# Shaping a nanobody against a mycobacterial head-to-tail stopper

The target is a head-to-tail stopper protein from Mycobacterium sp. 852014-52144_SCH5372336, and the binder is a 113-residue nanobody.

Target sequence: MQLGDQTVTFVTITEGPPDRNGYPTQIRTETDVHGCLFRPIDVDEKAGLFEIATEVWKATCPPEPVALAATAAGEVKHVGLTYQIIGGVQPFYDLDGEIRHVAVVCRRQVG

Starting nanobody: QVQLQESGGGLVQPGGSLRLSCAASGTDFVLPLLGWYRQAPGKERELVASILVTGNTHYAESVEGRFTISRDNVKNTLYLQMNSLKPEDTAMYYCRDPVSKSWGQGTQVTVSS

Modelled complex:
């Protein structure tokens, strides 16, 4: 069994030039990050914090700049599915104070 | 070639406060992660706090609630507000870009009566 062998694609959404009517446009930039672990996490619907059934996932990735800079405005893709980032990026350090990986919490929205 | 320069260290009495600064230069982009590390005499260097370009923070348990890390992404500057200082906080404090593994020169903080 090989841990951390998945690819997670980070989608960074930025503002593009206005269209001919002056409305803002979007630029979607995709960057693949290899060596990730992408797994579902438990959702406690009985606690009342998650009234709508959602599928919540955690991407644990090498500390690549695109992953370190990810925000709730962005998305991740994995195996053809798109997930909305819903939590802050969490860095993890070893005992020597070296950064080892980052974690990103995301969800697939129904509908 | 990220270059880091700390300032703001000094001598302070127990219970006092200091604010450290770190200017980052040598890069045209905002660094995705910055951190403060410290090394006390006879001890290994340890992570004190880190902050992502997004503002998300991480603290060592020994300083949580007393120290506040912050950054100014326009000036590319990192700060550490240190309150309720204890003699155990005495150390050389270093600014670091953990991604590029660049270190500053350090600034001394001494807490004693």
């Amino acid at each position: 069994m090989q841990l951390g062998d998945q690819t997670v694609t980070f989608v960074t959404i930025t503002e593009g030039p206005p269209d001919r009517n002056g409305y803002p446009t979007q630029i979607r930039t995709e960057t693949d990050v290899h060596g990730c672990l992408f797994r579902p996490i438990d959702v406690d619907e009985k606690a009342g914090l998650f009234e709508i059934a959602t599928e919540v996932w955690k991407a644990t990735c090498p500390p690549e700049p695109v992953a370190l800079a990810a925000t709730a405005a962005g998305e991740v893709k994995h195996v053809g599915l798109t997930y909305q980032i819903i939590g802050g990026v969490q860095p993890f350090y070893d005992l020597d104070g070296e950064i080892r990986h980052v974690a990103v919490v995301c969800r697939r929205q129904v509908g | 070639q990220v270059q880091l320069q700390e300032s703001g260290g000094g001598l302070v009495q127990p219970g006092g406060s200091l604010r450290l600064s770190c200017a980052a230069s040598g890069t045209d982009f905002v660094l995705p992660l910055l951190g403060w590390y410290r090394q006390a005499p006879g001890k290994e260097r340890e992570l004190v706090a880190s902050i992502l370009v997004t503002g998300n923070t991480h603290y060592a348990e020994s300083v949580e609630g007393r120290f506040t890390i912050s950054r100014d992404n326009v000036k590319n500057t990192l700060y550490l507000q240190m309150n309720s200082l204890k003699p155990e906080d005495t150390a050389m404090y270093y600014c670091r870009d953990p991604v590029s593994k660049s270190w500053g020169q350090g600034t001394q903080v001494t807490v004693s009566s």

The site spans a helical patch (target P65, L68, A69), strand residues (P91, Y93) and loops (A70, T71, V89, D96 to I99). Numbering is sequential along each chain, with no antibody scheme, and all mutations are in the binder. Every structure here is computed, and every effect comes from comparing predicted interfaces rather than from measurement. Each mutant is compared with the parent sequence, the best design so far.

## 1. P32A

Q: Is the P32A mutant predicted to hold the target more tightly?

A: Seemingly not; its modelled grip loosens. In CDR1, binder P32 rests against target P65 and L68, whereas the mutant finds no reliable placement. Proline's ring may supply both nonpolar contact and loop rigidity in this parent.

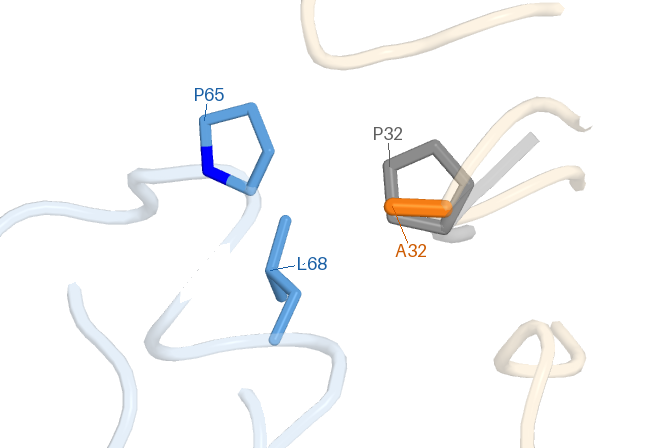
P32A beside target P65 and L68, with the old side chain gray, the new one orange and target residues blue. These views use one predicted model apiece and draw its polar contacts as dashes; the text counts only contacts that most of the models share.

## 2. P98M

Q: True or false: P98M is predicted to favor binding.

A: False; binding looks unaffected. In CDR3, binder P98 grazes target I99, while the longer methionine reaches target Y93. The new contact brings no evident gain.

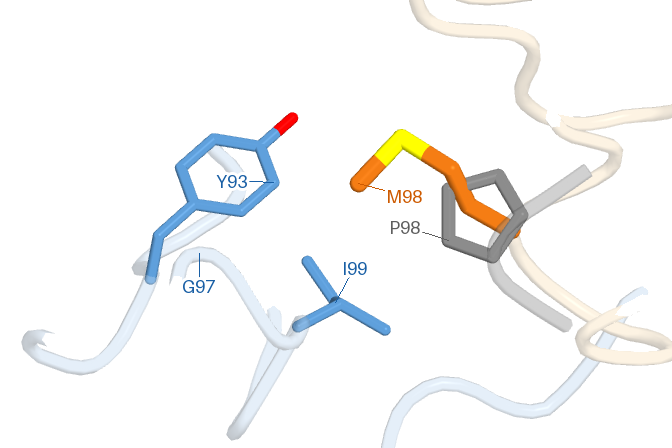
P98M with target Y93, G97 and I99.

## 3. T54Q

Q: Should we expect T54Q to boost binding?

A: Yes, a boost is predicted. In CDR2, binder T54 leans on target T71. Glutamine instead lies against target A69 and hydrogen-bonds to the backbone of target L68 and A70. Its longer reach and amide tip plausibly suit this exposed backbone. T54Q joins the parent sequence.

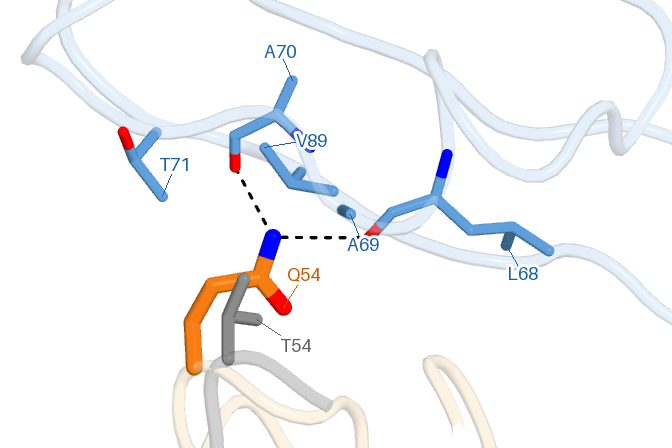
T54Q with target L68, A69, A70, T71 and V89.

## 4. S50E+N56R+T57A

Q: Does S50E+N56R+T57A make the modelled binder less sticky?

A: Yes, far less. In the parent's CDR2, S50 touches and hydrogen-bonds to target Y93, N56 bonds to the backbone of target V89, and T57 has no steady partner. The mutant cannot be placed with confidence. A charged glutamate may fit poorly against the aromatic ring, though the three effects are entangled.

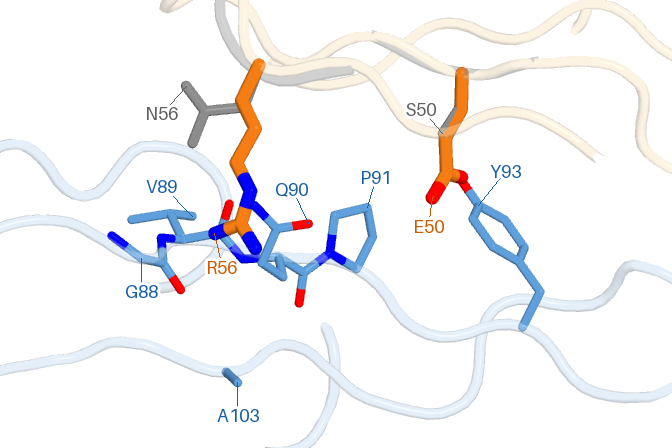
S50E and N56R overlaid on the parent's pose, near target V89, P91 and Y93.

## 5. P32L+L52I+N56K

Q: Would you expect P32L+L52I+N56K to help the binder engage the target?

A: No, it should hinder engagement severely. Binder L52 nestles among target L68, V89 and P91, N56 bonds to target backbone, and P32 now only brushes target L68. No dependable pose remains. Isoleucine branches nearer the backbone and might misfit this nonpolar patch, but it is not tested alone.

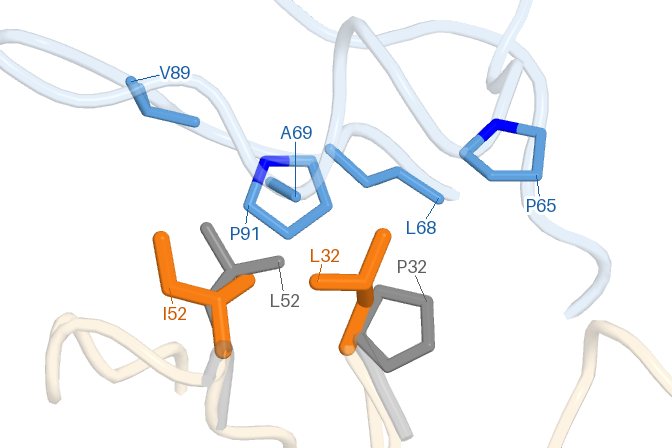
L52I and P32L overlaid on the parent's pose, near target P65, L68, V89 and P91.

## 6. L33W

Q: What is the predicted binding outcome of L33W?

A: A reduction. In CDR1, binder L33 sits against target L68; with tryptophan, the model settles on no clear arrangement. The double ring may be too bulky here.

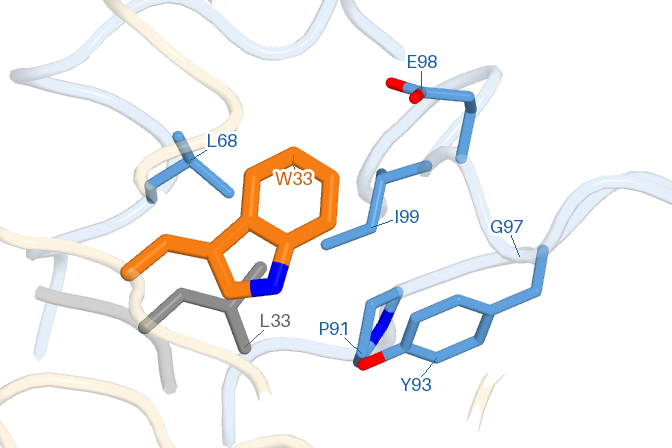
L33W with target L68, Y93 and I99.

## 7. H58Y

Q: Does the H58Y mutant hold on more tightly in the model?

A: Seemingly not; its grip stays similar. In CDR2, binder H58 rests on target Y93. Tyrosine only skims that ring, and binder S50 stops packing against it too, at no apparent cost.

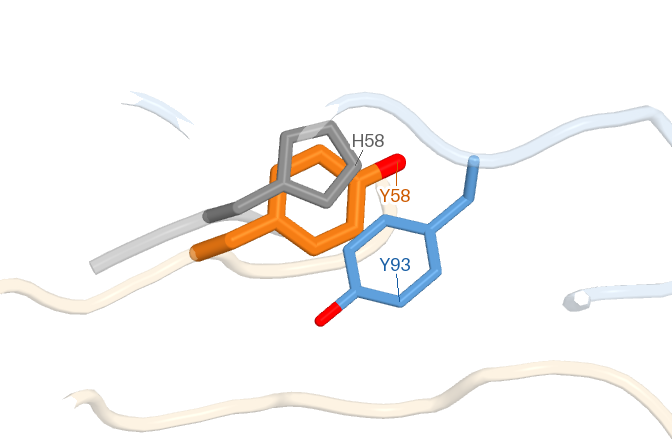
H58Y beside target Y93.

## 8. Q54M

Q: True or false: Q54M would favor binding in the prediction.

A: False; it would disfavor it. Methionine has similar reach to binder Q54 but lacks the amide that bonds to target L68 and A70, and the pose becomes uncertain. Length alone seems insufficient, and this spot may prefer a polar group.

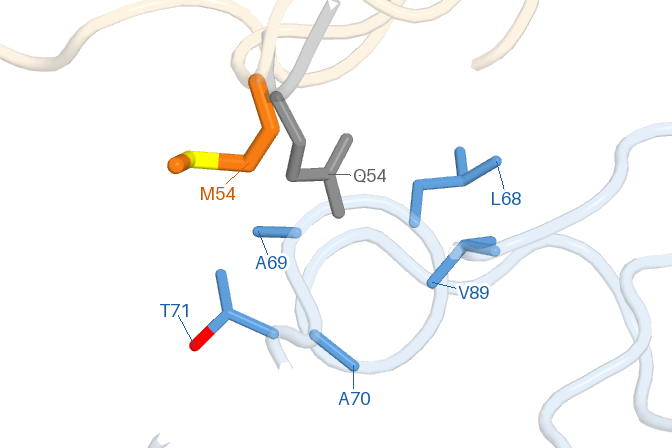
Q54M with target L68, A69 and A70.

## 9. P32I+L52M+T57I

Q: Should we expect a boost from P32I+L52M+T57I?

A: No, expect a steep decline in binding. Binder P32 and T57 make little or no contact, while L52 meets target L68, V89 and P91. The mutant has no trustworthy placement. Flexible methionine may fill leucine's space poorly, though either isoleucine could also distort its loop.

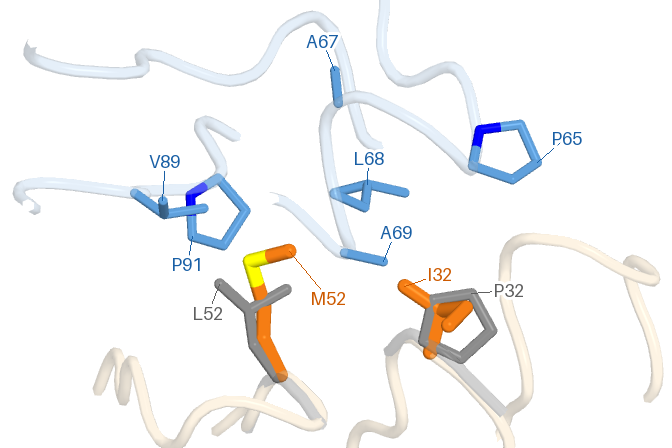
L52M and P32I overlaid on the parent's pose, near target P65, L68, V89 and P91.

## 10. S50L+L52Y+N56M

Q: With S50L+L52Y+N56M, is the binder predicted to become less sticky?

A: Yes, much less, and no convincing pose emerges. Leucine and methionine cannot repeat the side-chain hydrogen bonds available to binder S50 and N56, whose partners are target Y93 and V89. Tyrosine also adds bulk at 52. Lost bonds and crowding are both plausible causes.

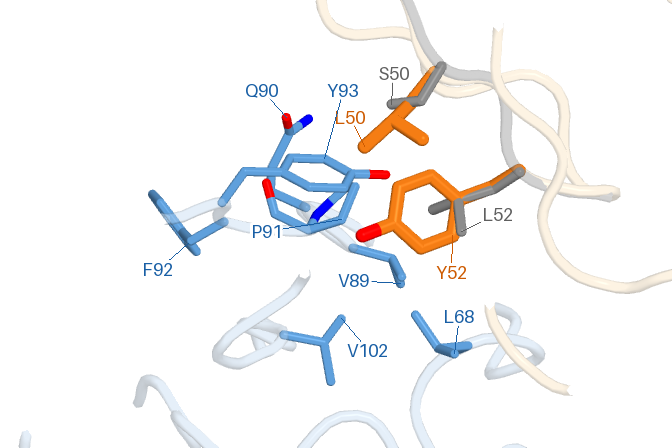
L52Y and S50L overlaid on the parent's pose, near target L68, V89, P91 and Y93.

## 11. N56R

Q: Would you expect N56R to help engagement?

A: No, predicted engagement seems unaffected. Arginine keeps the hydrogen bond that binder N56 makes to the backbone of target V89. This suggests that mutant 4's decline involves S50E, T57A or the combination.

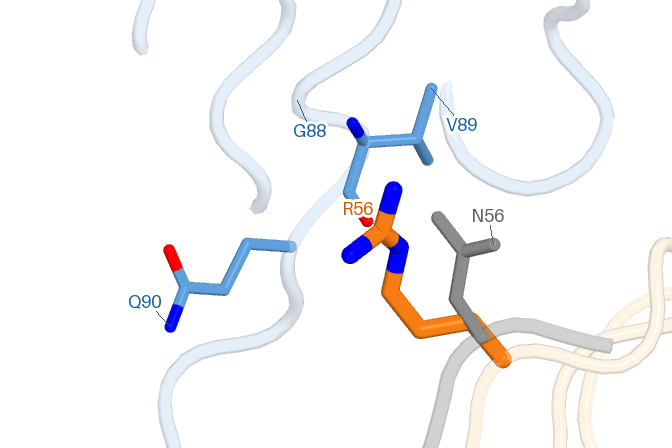
N56R with target G88, V89 and Q90.

## 12. P32M+L52I+P98K

Q: What binding outcome is computed for P32M+L52I+P98K?

A: A large reduction. In the parent, P32 brushes target L68, L52 occupies its nonpolar patch, and P98 lies against target I99. The mutant's position is unresolved. Lysine brings charge to a greasy contact and L52I recurs, but neither can be singled out.

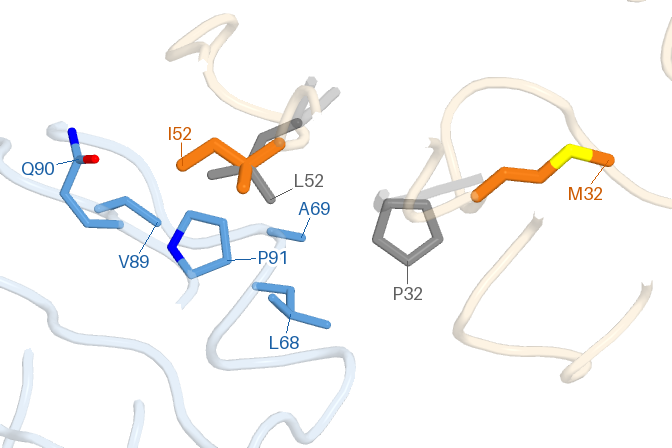
L52I and P32M overlaid on the parent's pose, near target L68, V89 and P91.

## 13. P32A+H58Y+P98M

Q: Is the P32A+H58Y+P98M mutant predicted to grip more tightly?

A: Seemingly yes. Binder A32 meets target L68 more fully than proline does, Y58 keeps contact with target Y93, and M98 reaches Y93 in place of target I99. Binder L47 gains target G97 and binder V99 gains target P65, while S50 stops packing against Y93.

None of these mutations helps alone, although P32A and P98M are tested singly only before T54Q. Removing two prolines may let the loops settle differently. All three enter the parent sequence.

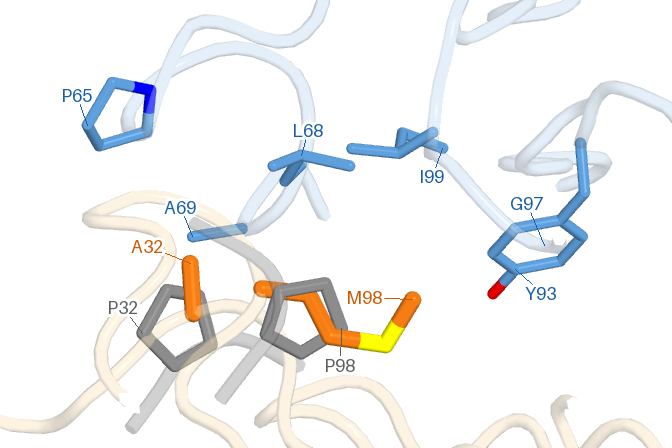
P98M and P32A with target P65, L68, Y93 and I99.

## 14. L33Y

Q: True or false: L33Y is expected to favor binding.

A: True. Binder L33 touches target L68, Y93 and I99. Tyrosine keeps L68 and I99 and adds a hydrogen bond to the I99 backbone. Its single ring and hydroxyl may fit where tryptophan, in an earlier parent, does not.

Nearby, binder Y37 trades target G97 for a hydrogen bond to target E98, L52 gains target I99, and Y58 gains G97. Binder E44 also no longer sits near the like-charged target D96. L33Y is carried forward.

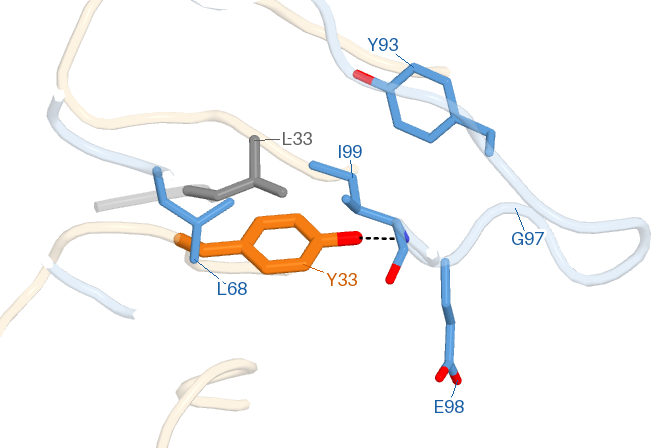
L33Y with target L68, Y93, E98 and I99.

## 15. V30P+S50G+Q54D

Q: Should we expect V30P+S50G+Q54D to boost binding?

A: No, a sharp decline is predicted, with a different pose. Binder position 30 loses target P65, and position 50 grazes target L49 instead of Y93. Aspartate at 54 forms a salt bridge with target R107 in place of glutamine's backbone bonds. That bridge apparently cannot repay the lost contacts.

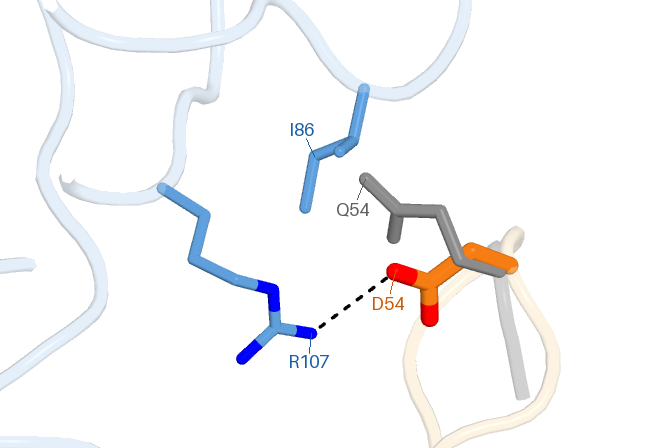
Q54D near target I86 and R107, with the old binder overlaid on the new pose.

## 16. V30A+L52M+Y58H

Q: Does V30A+L52M+Y58H leave the modelled binder less sticky?

A: Yes, by a wide margin. Binder V30 covers target P65, L52 meets target I99, and Y58 spans target Y93 and G97. The mutant has no assured pose. Shrinking two side chains and reshaping a third may weaken several supports at once.

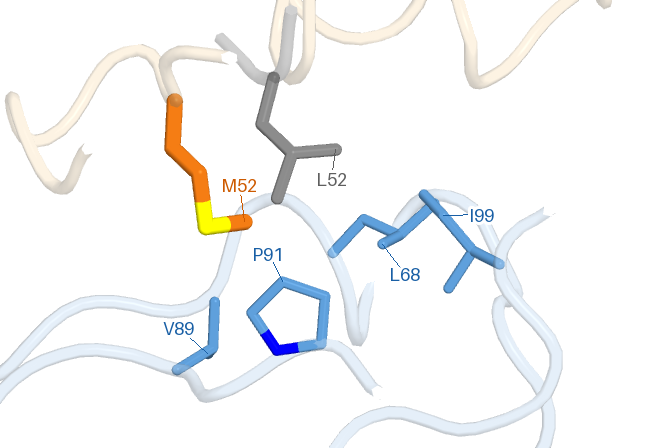
L52M with target L68, V89, P91 and I99.

## 17. Y33G+T57I+Y58S

Q: Would you expect Y33G+T57I+Y58S to help engagement?

A: No, it should hinder it greatly. Binder G33 loses tyrosine's contacts with target L68 and I99, I57 finds no steady partner, and S58 merely skims target Y93. The pose shifts, returning binder Y37 from target E98 to G97 and breaking Q54's bond to target A70. Losing two aromatic rings is a likely cause.

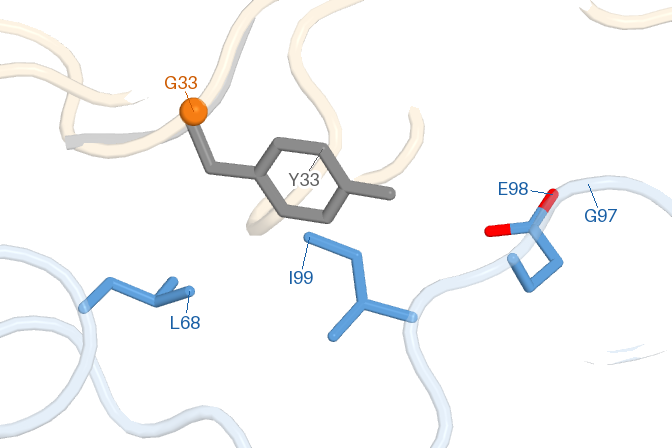
Y33G with target L68, G97, E98 and I99.

## 18. Q54T

Q: What is the predicted outcome of Q54T?

A: No meaningful shift. Threonine keeps contact with target A69 but lacks glutamine's two backbone bonds. The contacts do not explain why this costs nothing after mutant 3's gain; perhaps the later mutations make those bonds dispensable. The parent keeps Q54.

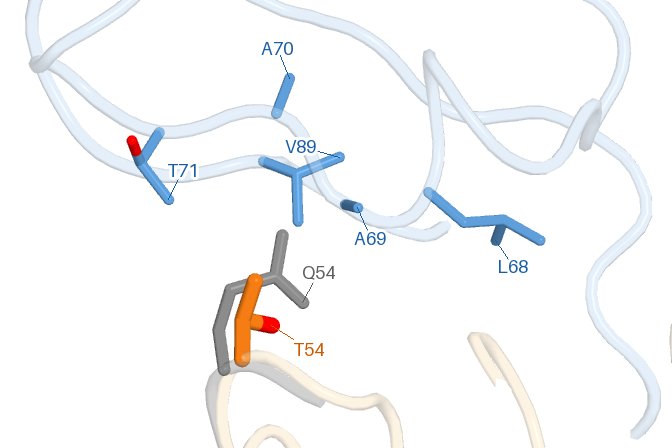
Q54T with target L68, A69 and A70.

## What this target wants from a binder

The best design is mutant 14, carrying P32A+L33Y+T54Q+H58Y+P98M. Its predicted binding is far better than the starting nanobody's, with moderate confidence in the interface.

Final sequence: QVQLQESGGGLVQPGGSLRLSCAASGTDFVLAYLGWYRQAPGKERELVASILVQGNTYYAESVEGRFTISRDNVKNTLYLQMNSLKPEDTAMYYCRDMVSKSWGQGTQVTVSS

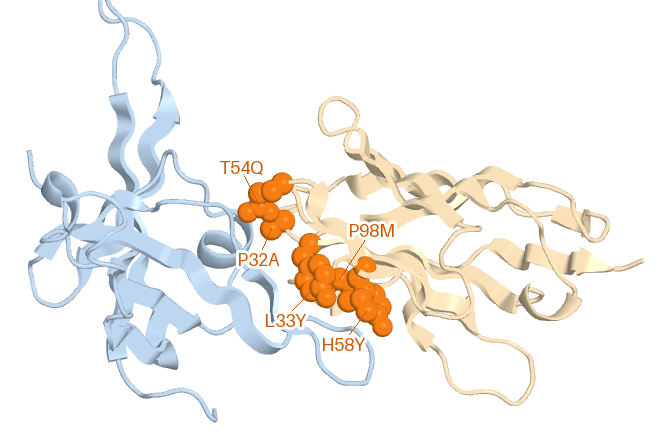
The final complex, with the target pale blue, the binder pale orange and side chains that differ from the start as orange spheres.

The predictions favor compact nonpolar cover for the target's helical patch: binder V30 and V99 on P65, A32 on L68, and V53 on A69. They favor tyrosine at binder 33, touching target L68 and I99 while bonding to backbone, and a polar residue at 54, where glutamine or, in the final setting, threonine serves.

Around the target's strand and loop, binder Y58 covers Y93 and G97, L47 meets G97, and L52 meets I99. Target E98 takes a hydrogen bond from binder Y37, a salt bridge from binder R96 and contact from binder M98. Binder Y37, L47, V53, R96 and V99 are never varied, so their importance is inferred from contacts alone.

The predictions disfavor tryptophan at binder 33 and methionine at 54. Every mutant that replaces S50 or L52, or strips away the tyrosines at 33 or 58, fares far worse, though always alongside other mutations. Keeping those residues is the cautious choice, as is judging each mutation in the company of its neighbors.